The starting design is a nanobody of 121 residues, modelled against a bacterial peptide deformylase. Its CDR3 loop reaches in among the target's loops and helices, while CDR2 and part of the framework lie against a neighboring helix. Every effect described here rests on a computer-predicted structure and a calculated assessment of its interface; neither structures nor outcomes are measured.

Target sequence: MKLKLVKGANQEILRTRCDEVLDFDSDLEKLVESMKKMMVKSRGVGIAAPQVDINARIFIFTKNVDREDVGNQIVEAINPVVLNVSTDTILGEEGCLSLPGVYGNVRRPLDCMVSYFNAKGEKITENLRGFDARVFLHELDHLNGVLFIDKLEDQIAM

Starting nanobody: QVQLQESGGGLVQPGGSLRLSCAASGRTISGRPASWFRQAPGKEREFVAVAFGGDGETFYADSVQGRFTVSRDDAKNTVYLQMNSLKPEDTAVYYCAILSGGRVGLLYYYWGQGTQVTVSS

The two are predicted to dock like this:
């Protein structure tokens, strides 16, 4: 399957609330694998289905990027939800593969409790902290048609 | 100070094989993505292969799938690229890259100096 990155803040798919995945089949597994390859090829920390012109509640994220003591893992998240967030927040720099050269600071909860499915249809529930929480919440925003530029506290416009 | 040193490049005939090595110092590669990229003259640097440290998962560019094998020896702090069935189109400088950090949207890498691979009759 060949995927192509969608670029531009005004692209309709990037502003769409994506549909839930209903069928956990071999086509889903092929899509997930193709998204992982696109993310890796593009040097991304994460990638969401609308960024590759797919209307589905799927994203890929890389866990433990900021950890020296734990191996990095590429994880698919299907039909993800946030169950709880911390009251503490932290400011951090964000960009995205669909808005090349655009960066800015976004305030997000420090931690979150989340639930999602893998491509086999298995449910995962976990606490994410720090950078992992930021990545998850950033990618979840894509599935709701929200871009990080909507949440800037310190704008760096092109 | 992190340093990456590639070796094993050279001139080879089409259909031949080479094995590239990248020795890292100043940072362990254990647990970290260890990657190969390449750059042909007049072209942008492109992804070739990556070996993740956690589950040992590997990914390859479509152009090299089935011909190249990436591997790692974390005890020697070294990553390898076995290149088989080489084609003239594989001619490039090959770079080793180890994760240095990142932000949401992009990973940053430490880069080696590169090793030239030339596939020519």
């Amino acid at each position: 399957m060949k995927l192509k990155l969608v670029k531009g803040a005004n692209q309709e798919i990037l502003r769409t609330r994506c549909d839930e995945v209903l069928d956990f089949d071999s086509d889903l597994e092929k899509l997930v694998e193709s998204m992982k390859k696109m993310m890796v090829k593009s040097r991304g920390v994460g990638i969401a289905a609308p960024q590759v012109d797919i209307n589905a509640r799927i994203f890929i994220f890389t866990k433990n990027v900021d950890r020296e003591d734990v191996g990095n893992q590429i994880v698919e998240a299907i039909n993800p939800v946030v169950l709880n967030v911390s009251t503490d927040t932290i400011l951090g720099e964000e960009g995205c593969l669909s808005l090349p050269g655009v960066y800015g600071n976004v305030r997000r909860p420090l931690d979150c409790m989340v639930s999602y499915f893998n491509a086999k249809g298995e449910k995962i529930t976990e606490n994410l902290r720090g950078f992992d929480a930021r990545v998850f919440l950033h990618e979840l925003d894509h599935l709701n048609g929200v871009l990080f530029i909507d949440k800037l506290e310190d704008q760096i416009a092109m | 100070q992190v340093q990456l040193q590639e070796s094993g490049g050279g001139l080879v005939q089409p259909g031949g094989s080479l094995r590239l090595s990248c020795a890292a110092s100043g940072r362990t590669i254990s647990g970290r993505p260890a990657s190969w990229f390449r750059q042909a003259p007049g072209k942008e640097r492109e992804f070739v292969a990556v070996a993740f440290g956690g589950d040992g998962e590997t990914f390859y560019a479509d152009s090299v799938q089935g011909r190249f094998t990436v591997s790692r020896d974390d005890a020697k702090n070294t990553v390898y690229l076995q290149m088989n069935s080489l084609k003239p189109e594989d001619t490039a400088v090959y770079y080793c890259a180890i994760l240095s950090g990142g932000r949401v949207g992009l990973l940053y890498y430490y880069w080696g100096q590169g090793t030239q691979v030339t596939v020519s009759s």

Residues are numbered sequentially along each chain, not by an antibody convention. In CDR3, binder Val104 sits against target Phe131, Arg134 and His138, and binder Leu107 follows the target's Arg43–Val45 loop. Binder Phe47, Val50, Phe52 and Phe59 gather around target Val40, while CDR1 meets target Glu68 and Asn72. Each mutant is compared with the parent sequence, meaning the best design so far.

## Mutant 1: position 107

Binder Leu107 makes a backbone hydrogen bond with target Arg43 and also touches Gly44, Val45 and Val65. What happens with tyrosine in its place?

Prediction: Computed binding goes down sharply, and the model finds no reliable pose. The larger ring may not fit with the surrounding binder loops as they stand.

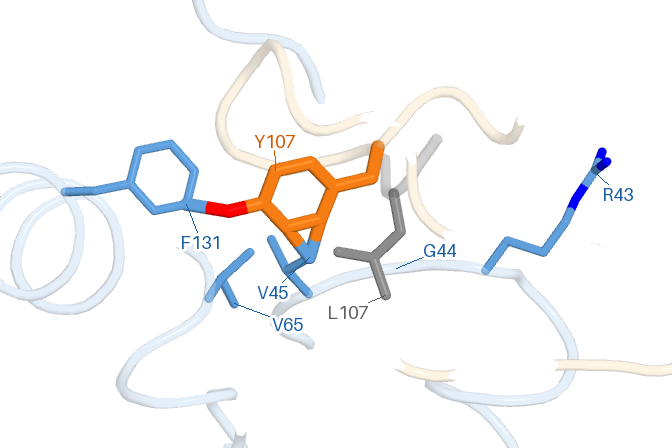
Tyrosine in place of Leu107 near target Arg43, Val45 and Val65, with the old side chain gray, the new one orange and target residues blue. Only one of the repeated predictions is pictured each time, with dashes for its possible hydrogen bonds; the description keeps to bonds found in a majority of the models.

## Mutant 2: positions 102, 104 and 105

Binder Val104 rests against the target's Phe131–His138 region, while Gly102 and Gly105 only graze the target. How does the loop fare with alanine in place of Gly102, serine in place of Val104 and leucine in place of Gly105?

Prediction: Computed binding is about unchanged, and the parent sequence stays. Leu105 takes over contacts with target Phe131, Arg134 and His138, Ser104 hydrogen-bonds to target Glu93, and Ala102 meets target Val65 and Phe131. One hydrophobic anchor seems to stand in for another.

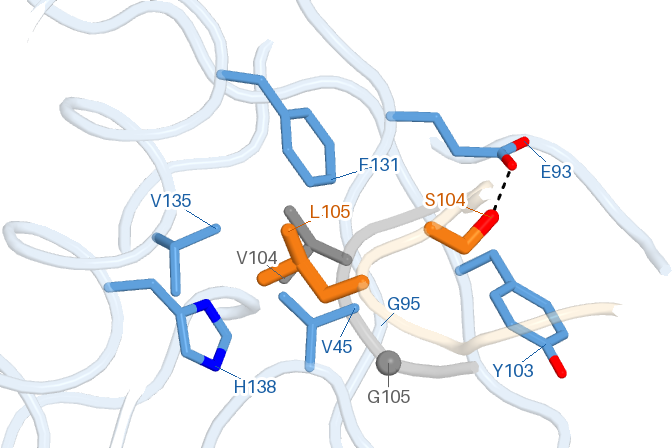
Serine in place of Val104 and leucine in place of Gly105 near target Glu93, Phe131 and His138, with the old binder overlaid on the new pose.

## Mutant 3: positions 33, 102 and 106

Binder Pro33 touches target Asn72, Gly102 brushes Val65 and Phe131, and Leu106 leans on Arg43. What follows from leucine in place of Pro33, aspartate in place of Gly102 and glutamate in place of Leu106?

Prediction: The trio is computed to be strongly unfavorable, with no dependable placement. A charge beside hydrophobic target residues could be costly, but no swap is isolated.

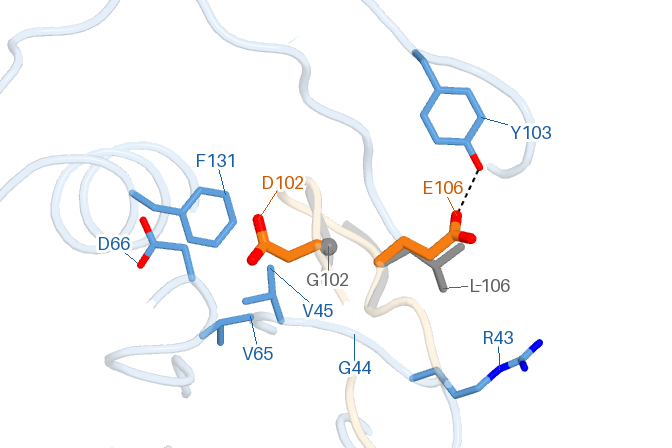
Glutamate in place of Leu106 and aspartate in place of Gly102 near target Arg43, Val65 and Phe131.

## Mutant 4: positions 99, 104 and 105

Binder Leu99 and Gly105 contact the target lightly, while Val104 nestles by target Phe131. Does the site suit isoleucine in place of Leu99, threonine in place of Val104 and valine in place of Gly105?

Prediction: This mutant comes out far behind in the prediction, its pose uncertain. All the new side chains branch next to the backbone, which may restrict the loop's shape.

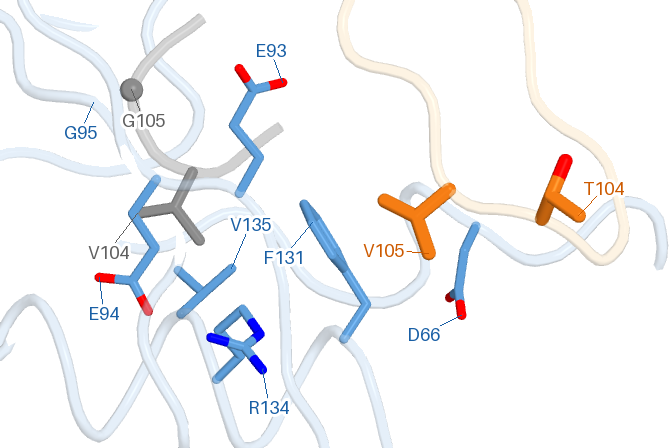
Threonine in place of Val104 and valine in place of Gly105, overlaid on the earlier pose near target Glu94, Phe131 and Arg134.

## Mutant 5: position 105

Binder Gly105 skims target Val45, Gly95 and their neighbors. What does leucine in place of Gly105 do alone?

Prediction: It is predicted to diminish binding greatly, leaving no trustworthy pose. Since mutant 2 tolerates this leucine, it probably needs accompanying changes in the loop.

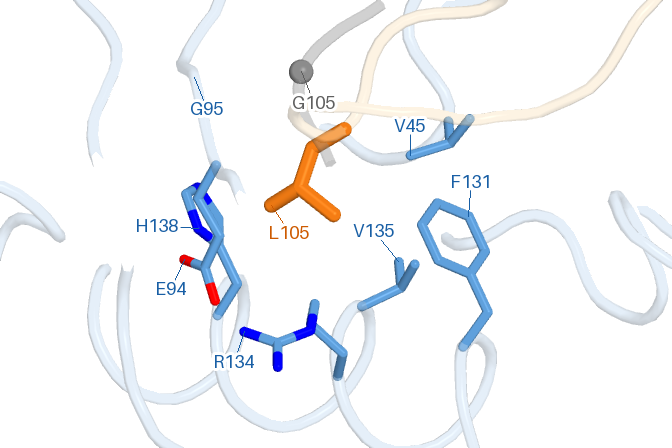
Leucine in place of Gly105 near target Val45, Phe131 and His138.

## Mutant 6: positions 27, 57 and 109

Binder Arg27 forms a salt bridge with target Glu68, Glu57 lies near the like-charged Glu33, and Tyr109 rests on Arg43. What about phenylalanine in place of Arg27, aspartate in place of Glu57 and leucine in place of Tyr109?

Prediction: Computed binding falls steeply, and the complex cannot be placed with confidence. Losing the salt bridge or the ring against Arg43 could each contribute.

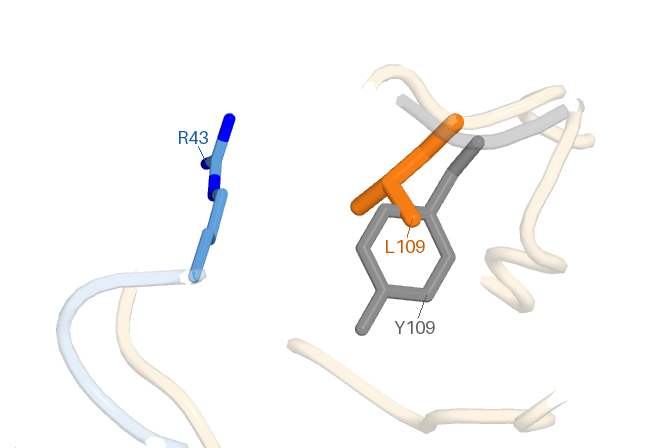
Leucine in place of Tyr109 beside target Arg43.

## Mutant 7: positions 102, 105 and 106

Binder Gly102 and Gly105 have only glancing contacts, and Leu106 touches target Arg43. What comes of alanine in place of Gly102, leucine in place of Gly105 and arginine in place of Leu106?

Prediction: The combination is predicted to boost binding and becomes the parent sequence. Leu105 lies against target Glu94, Phe131, Arg134 and His138 and forms a backbone hydrogen bond with Val45. Binder Val104 shifts toward target Glu93 and Tyr103, and Ala102 touches target Phe131. Arg106 hydrogen-bonds to the backbone of target Ser42 and contacts Leu97. The loop appears to resettle around the leucine, though the credit belongs to the set.

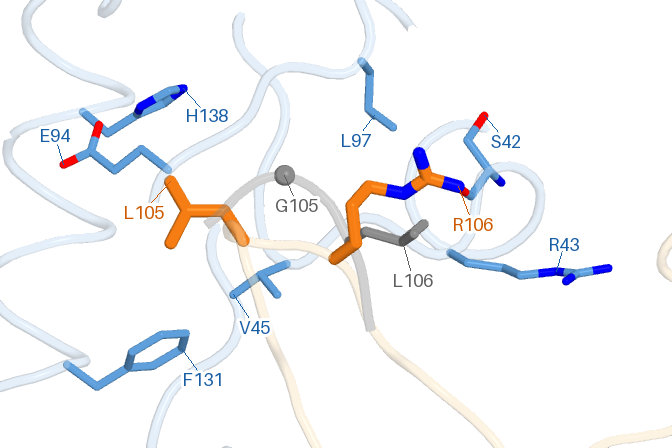
Leucine in place of Gly105 and arginine in place of Leu106 near target Ser42, Val45, Leu97 and Phe131.

## Mutant 8: position 52

Binder Phe52 sits against target Val40 and Ile74. How does isoleucine in its place compare?

Prediction: It comes out ahead in the prediction and is carried forward. Ile52 keeps target Ile74 and trades Val40 for Asn72. A smaller hydrophobic group may settle more easily here, although the contacts do not clearly explain the gain.

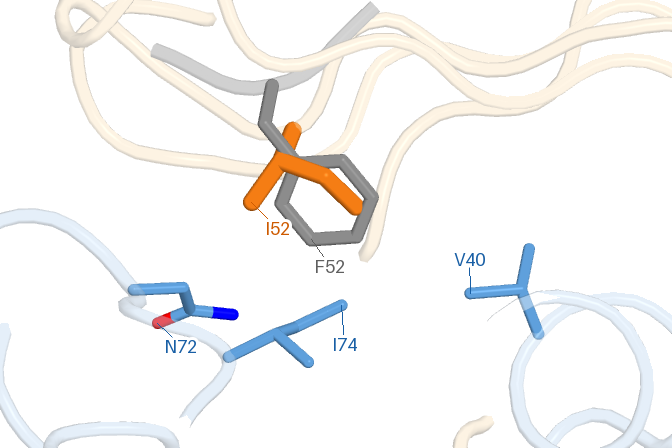
Isoleucine in place of Phe52 near target Val40, Asn72 and Ile74.

## Mutant 9: position 107

Binder Leu107 now touches target Arg43 and Val45, keeping its backbone hydrogen bond. What is the effect of glutamine in place of Leu107?

Prediction: The swap is computed to be very unfavorable, with no convincing pose. A flexible polar amide is probably a poor partner for target Val45.

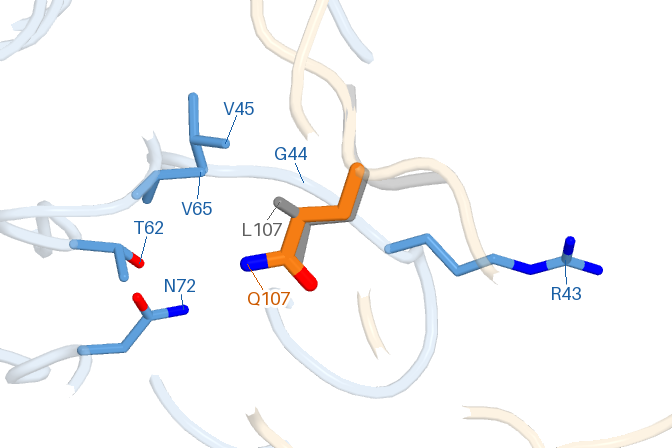
Glutamine in place of Leu107 near target Arg43, Val45 and Thr62.

## Mutant 10: positions 57, 107 and 108

In the parent sequence, Glu57 forms a salt bridge with target Lys36, Leu107 meets Arg43 and Val45, and Tyr108 grazes Met158. What happens with aspartate in place of Glu57 and phenylalanine in place of both Leu107 and Tyr108?

Prediction: Computed binding drops a long way. Phe107 adds contacts with target Gly44, Thr62 and Val65, and Phe108 remains peripheral, but the shorter Asp57 loses the salt bridge. That loss may matter, or the ring at 107 may fit poorly despite touching more.

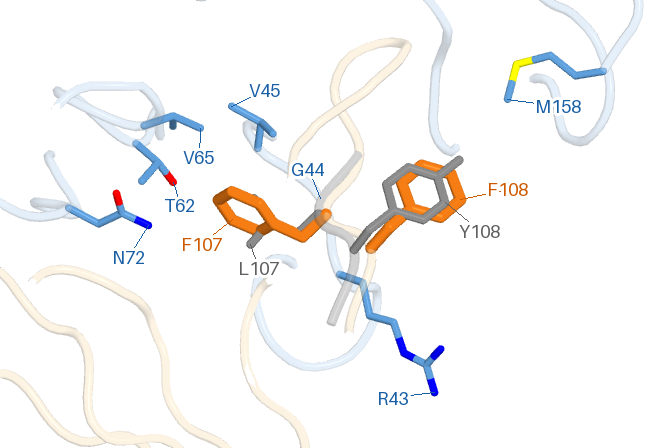
Phenylalanine in place of Leu107 and Tyr108 near target Val45, Thr62, Val65 and Met158.

## Mutant 11: positions 59, 104 and 107

Binder Phe59 covers the target's Glu33–Val40 helix face and Ile74, Val104 touches target Glu93, Glu94 and Tyr103, and Leu107 meets Val45. How does the interface take glutamate in place of both Phe59 and Leu107, with isoleucine in place of Val104?

Prediction: These swaps are predicted to diminish binding severely, and no clear pose emerges. Charges at hydrophobic contacts are a plausible cause.

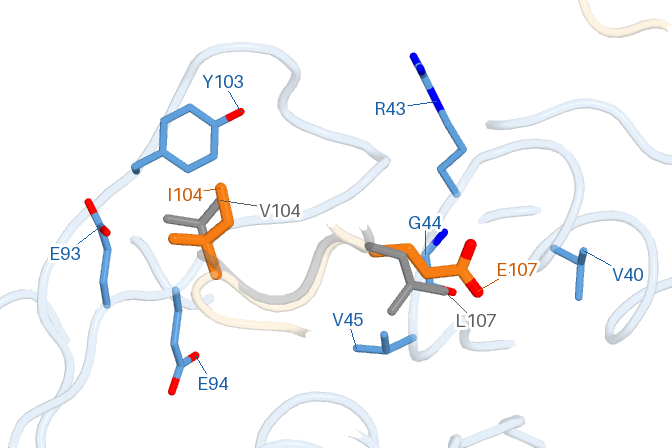
Isoleucine in place of Val104 and glutamate in place of Leu107 near target Val45, Glu93 and Tyr103.

## Mutant 12: position 59

Binder Phe59 touches target Lys36 and Lys37 as well as Glu33, Val40 and Ile74. What does aspartate in place of Phe59 bring?

Prediction: The mutant falls far behind in the prediction and lacks a credible pose. Nearby lysines apparently cannot make up for losing the ring over Val40 and Ile74.

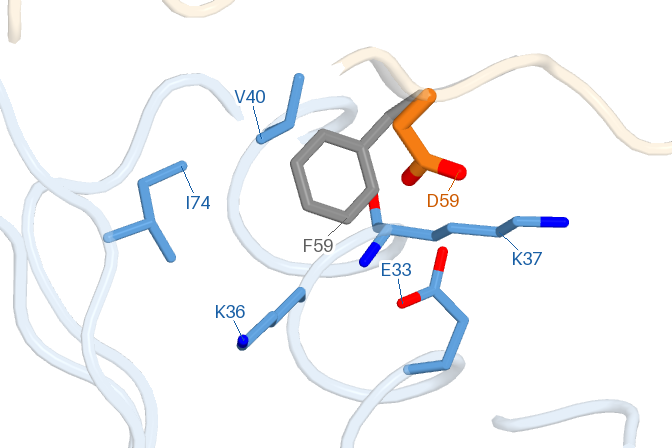
Aspartate in place of Phe59, overlaid on the earlier pose near target Lys36, Lys37, Val40 and Ile74.

## Mutant 13: positions 59, 99 and 109

Binder Phe59 lies on the target helix, Leu99 brushes Val65 and Asn72, and Tyr109 contacts Arg43. What about tyrosine in place of Phe59, alanine in place of Leu99 and tryptophan in place of Tyr109?

Prediction: Together they are computed to be highly unfavorable. Tyr59 retains only target Lys36 and Ile74, Ala99 has no steady contact, and both Trp109 and binder Leu107 loosen from target Arg43. The interface seems to slacken in several places.

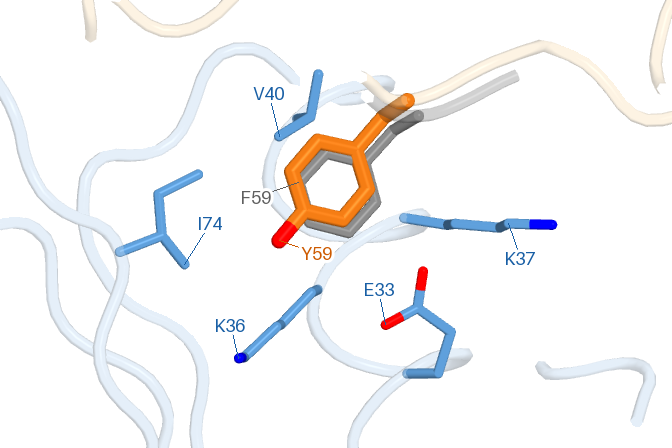
Tyrosine in place of Phe59 near target Lys36, Val40 and Ile74.

## Mutant 14: position 59

Binder Phe59 spans target Glu33, Lys36, Lys37, Val40 and Ile74. What does tyrosine in its place do alone?

Prediction: Computed binding holds about level, and the parent sequence stays. Tyr59 keeps all those contacts except Glu33, suggesting that either ring serves. Mutant 13's decline therefore probably involves its other swaps.

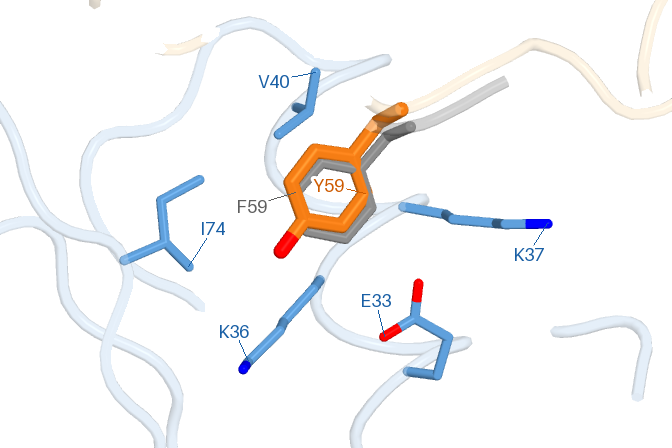
Tyrosine in place of Phe59 beside target Glu33, Lys36, Lys37, Val40 and Ile74.

## Mutant 15: positions 33, 52 and 107

Binder Pro33 touches target Asn72, Ile52 touches Asn72 and Ile74, and Leu107 touches Arg43 and Val45. What results from leucine in place of Pro33, phenylalanine in place of Ile52 and tyrosine in place of Leu107?

Prediction: Computed binding goes up, and this becomes the parent sequence. Leu33 gains a backbone hydrogen bond to target Asn72, plausibly because leucine has the amide hydrogen that proline lacks. Phe52 spans target Val40, Asn72, Gln73 and Ile74. Tyr107 lies along the target's Arg43–Val45 loop and hydrogen-bonds to Thr62. The same tyrosine is unfavorable in mutant 1, so its value seems to depend on the rest of the binder.

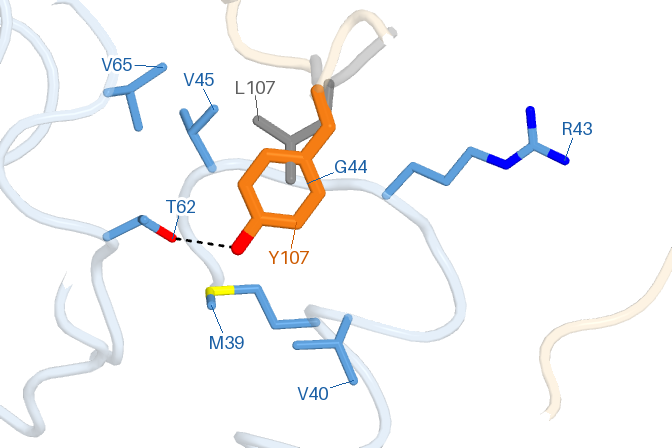
Tyrosine in place of Leu107 near target Arg43, Val45 and Thr62.

## Mutant 16: position 103

Binder Arg103 forms a salt bridge with target Glu93. What changes with lysine in place of Arg103?

Prediction: The swap is computed to be roughly neutral and is not kept. Lys103 has no lasting target contact, so the salt bridge appears dispensable.

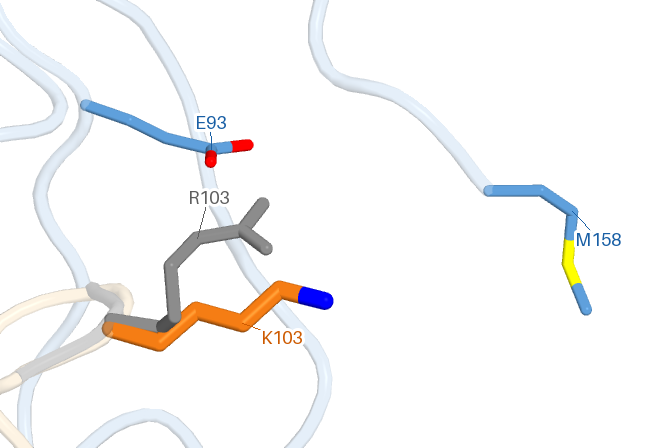
Lysine in place of Arg103 near target Glu93 and Met158.

## Mutant 17: position 52

Binder Phe52 contacts target Val40, Asn72, Gln73 and Ile74. How does threonine in its place fare?

Prediction: The two come out about even in the prediction, and Phe52 stays. Thr52 touches only target Ile74, and binder Asp55 and Glu57 lose contacts too. A large side chain seems unnecessary here.

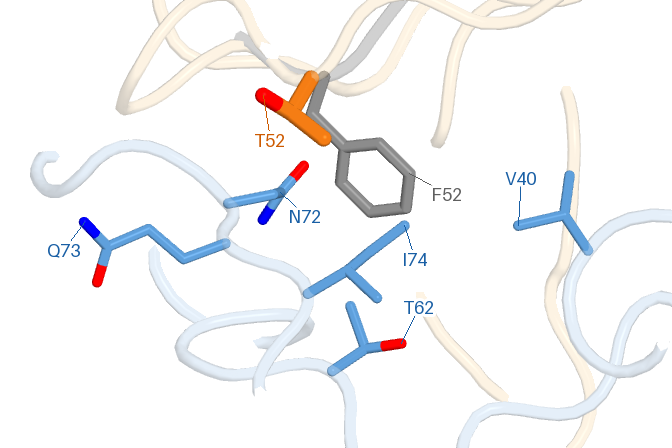
Threonine in place of Phe52 near target Val40, Asn72 and Ile74.

## Mutant 18: position 109

Binder Tyr109 rests against target Arg43. What follows from glutamine in place of Tyr109?

Prediction: The swap is predicted to diminish binding substantially. Gln109 still touches Arg43, while CDR1 rearranges its contacts around target Glu68. An aromatic face may suit the arginine better or help support CDR3, but the contacts leave the cause uncertain.

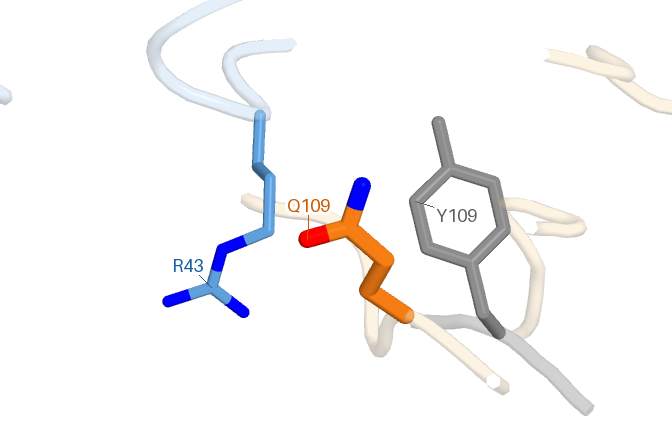
Glutamine in place of Tyr109 beside target Arg43.

## The final design and what the target favors

The best design is mutant 15, with a confidently modelled interface and predicted binding far above the start. It carries Leu33, Ala102, Leu105, Arg106 and Tyr107, with position 52 back to phenylalanine.

Final nanobody: QVQLQESGGGLVQPGGSLRLSCAASGRTISGRLASWFRQAPGKEREFVAVAFGGDGETFYADSVQGRFTVSRDDAKNTVYLQMNSLKPEDTAVYYCAILSGARVLRYYYYWGQGTQVTVSS

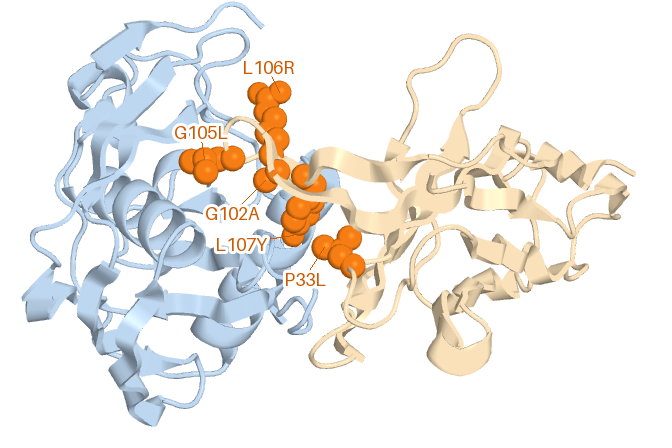
The final complex, with the target pale blue, the binder pale orange and side chains that differ from the start as orange spheres.

The predictions favor a CDR3 that hydrogen-bonds through its backbone to target Arg43, Val45 and Gly95 and sets a hydrophobic side chain against Phe131, Arg134 and His138. Binder Leu105 does this in the company of Ala102 and Arg106, but is unfavorable when introduced alone. Position 107 suits leucine or, in the final setting, a tyrosine that reaches target Thr62.

The modelled interface also favors phenylalanine or tyrosine at binder position 59, over the target helix and Ile74, and tyrosine at 109, against target Arg43. Leucine at 33, with its backbone bond to target Asn72, belongs to a favorable set of swaps. Binder positions 52 and 103 are more forgiving.

The predictions argue against acidic residues at binder position 59, glutamine at 107 or 109, and assuming that a swap behaves the same way in every parent sequence.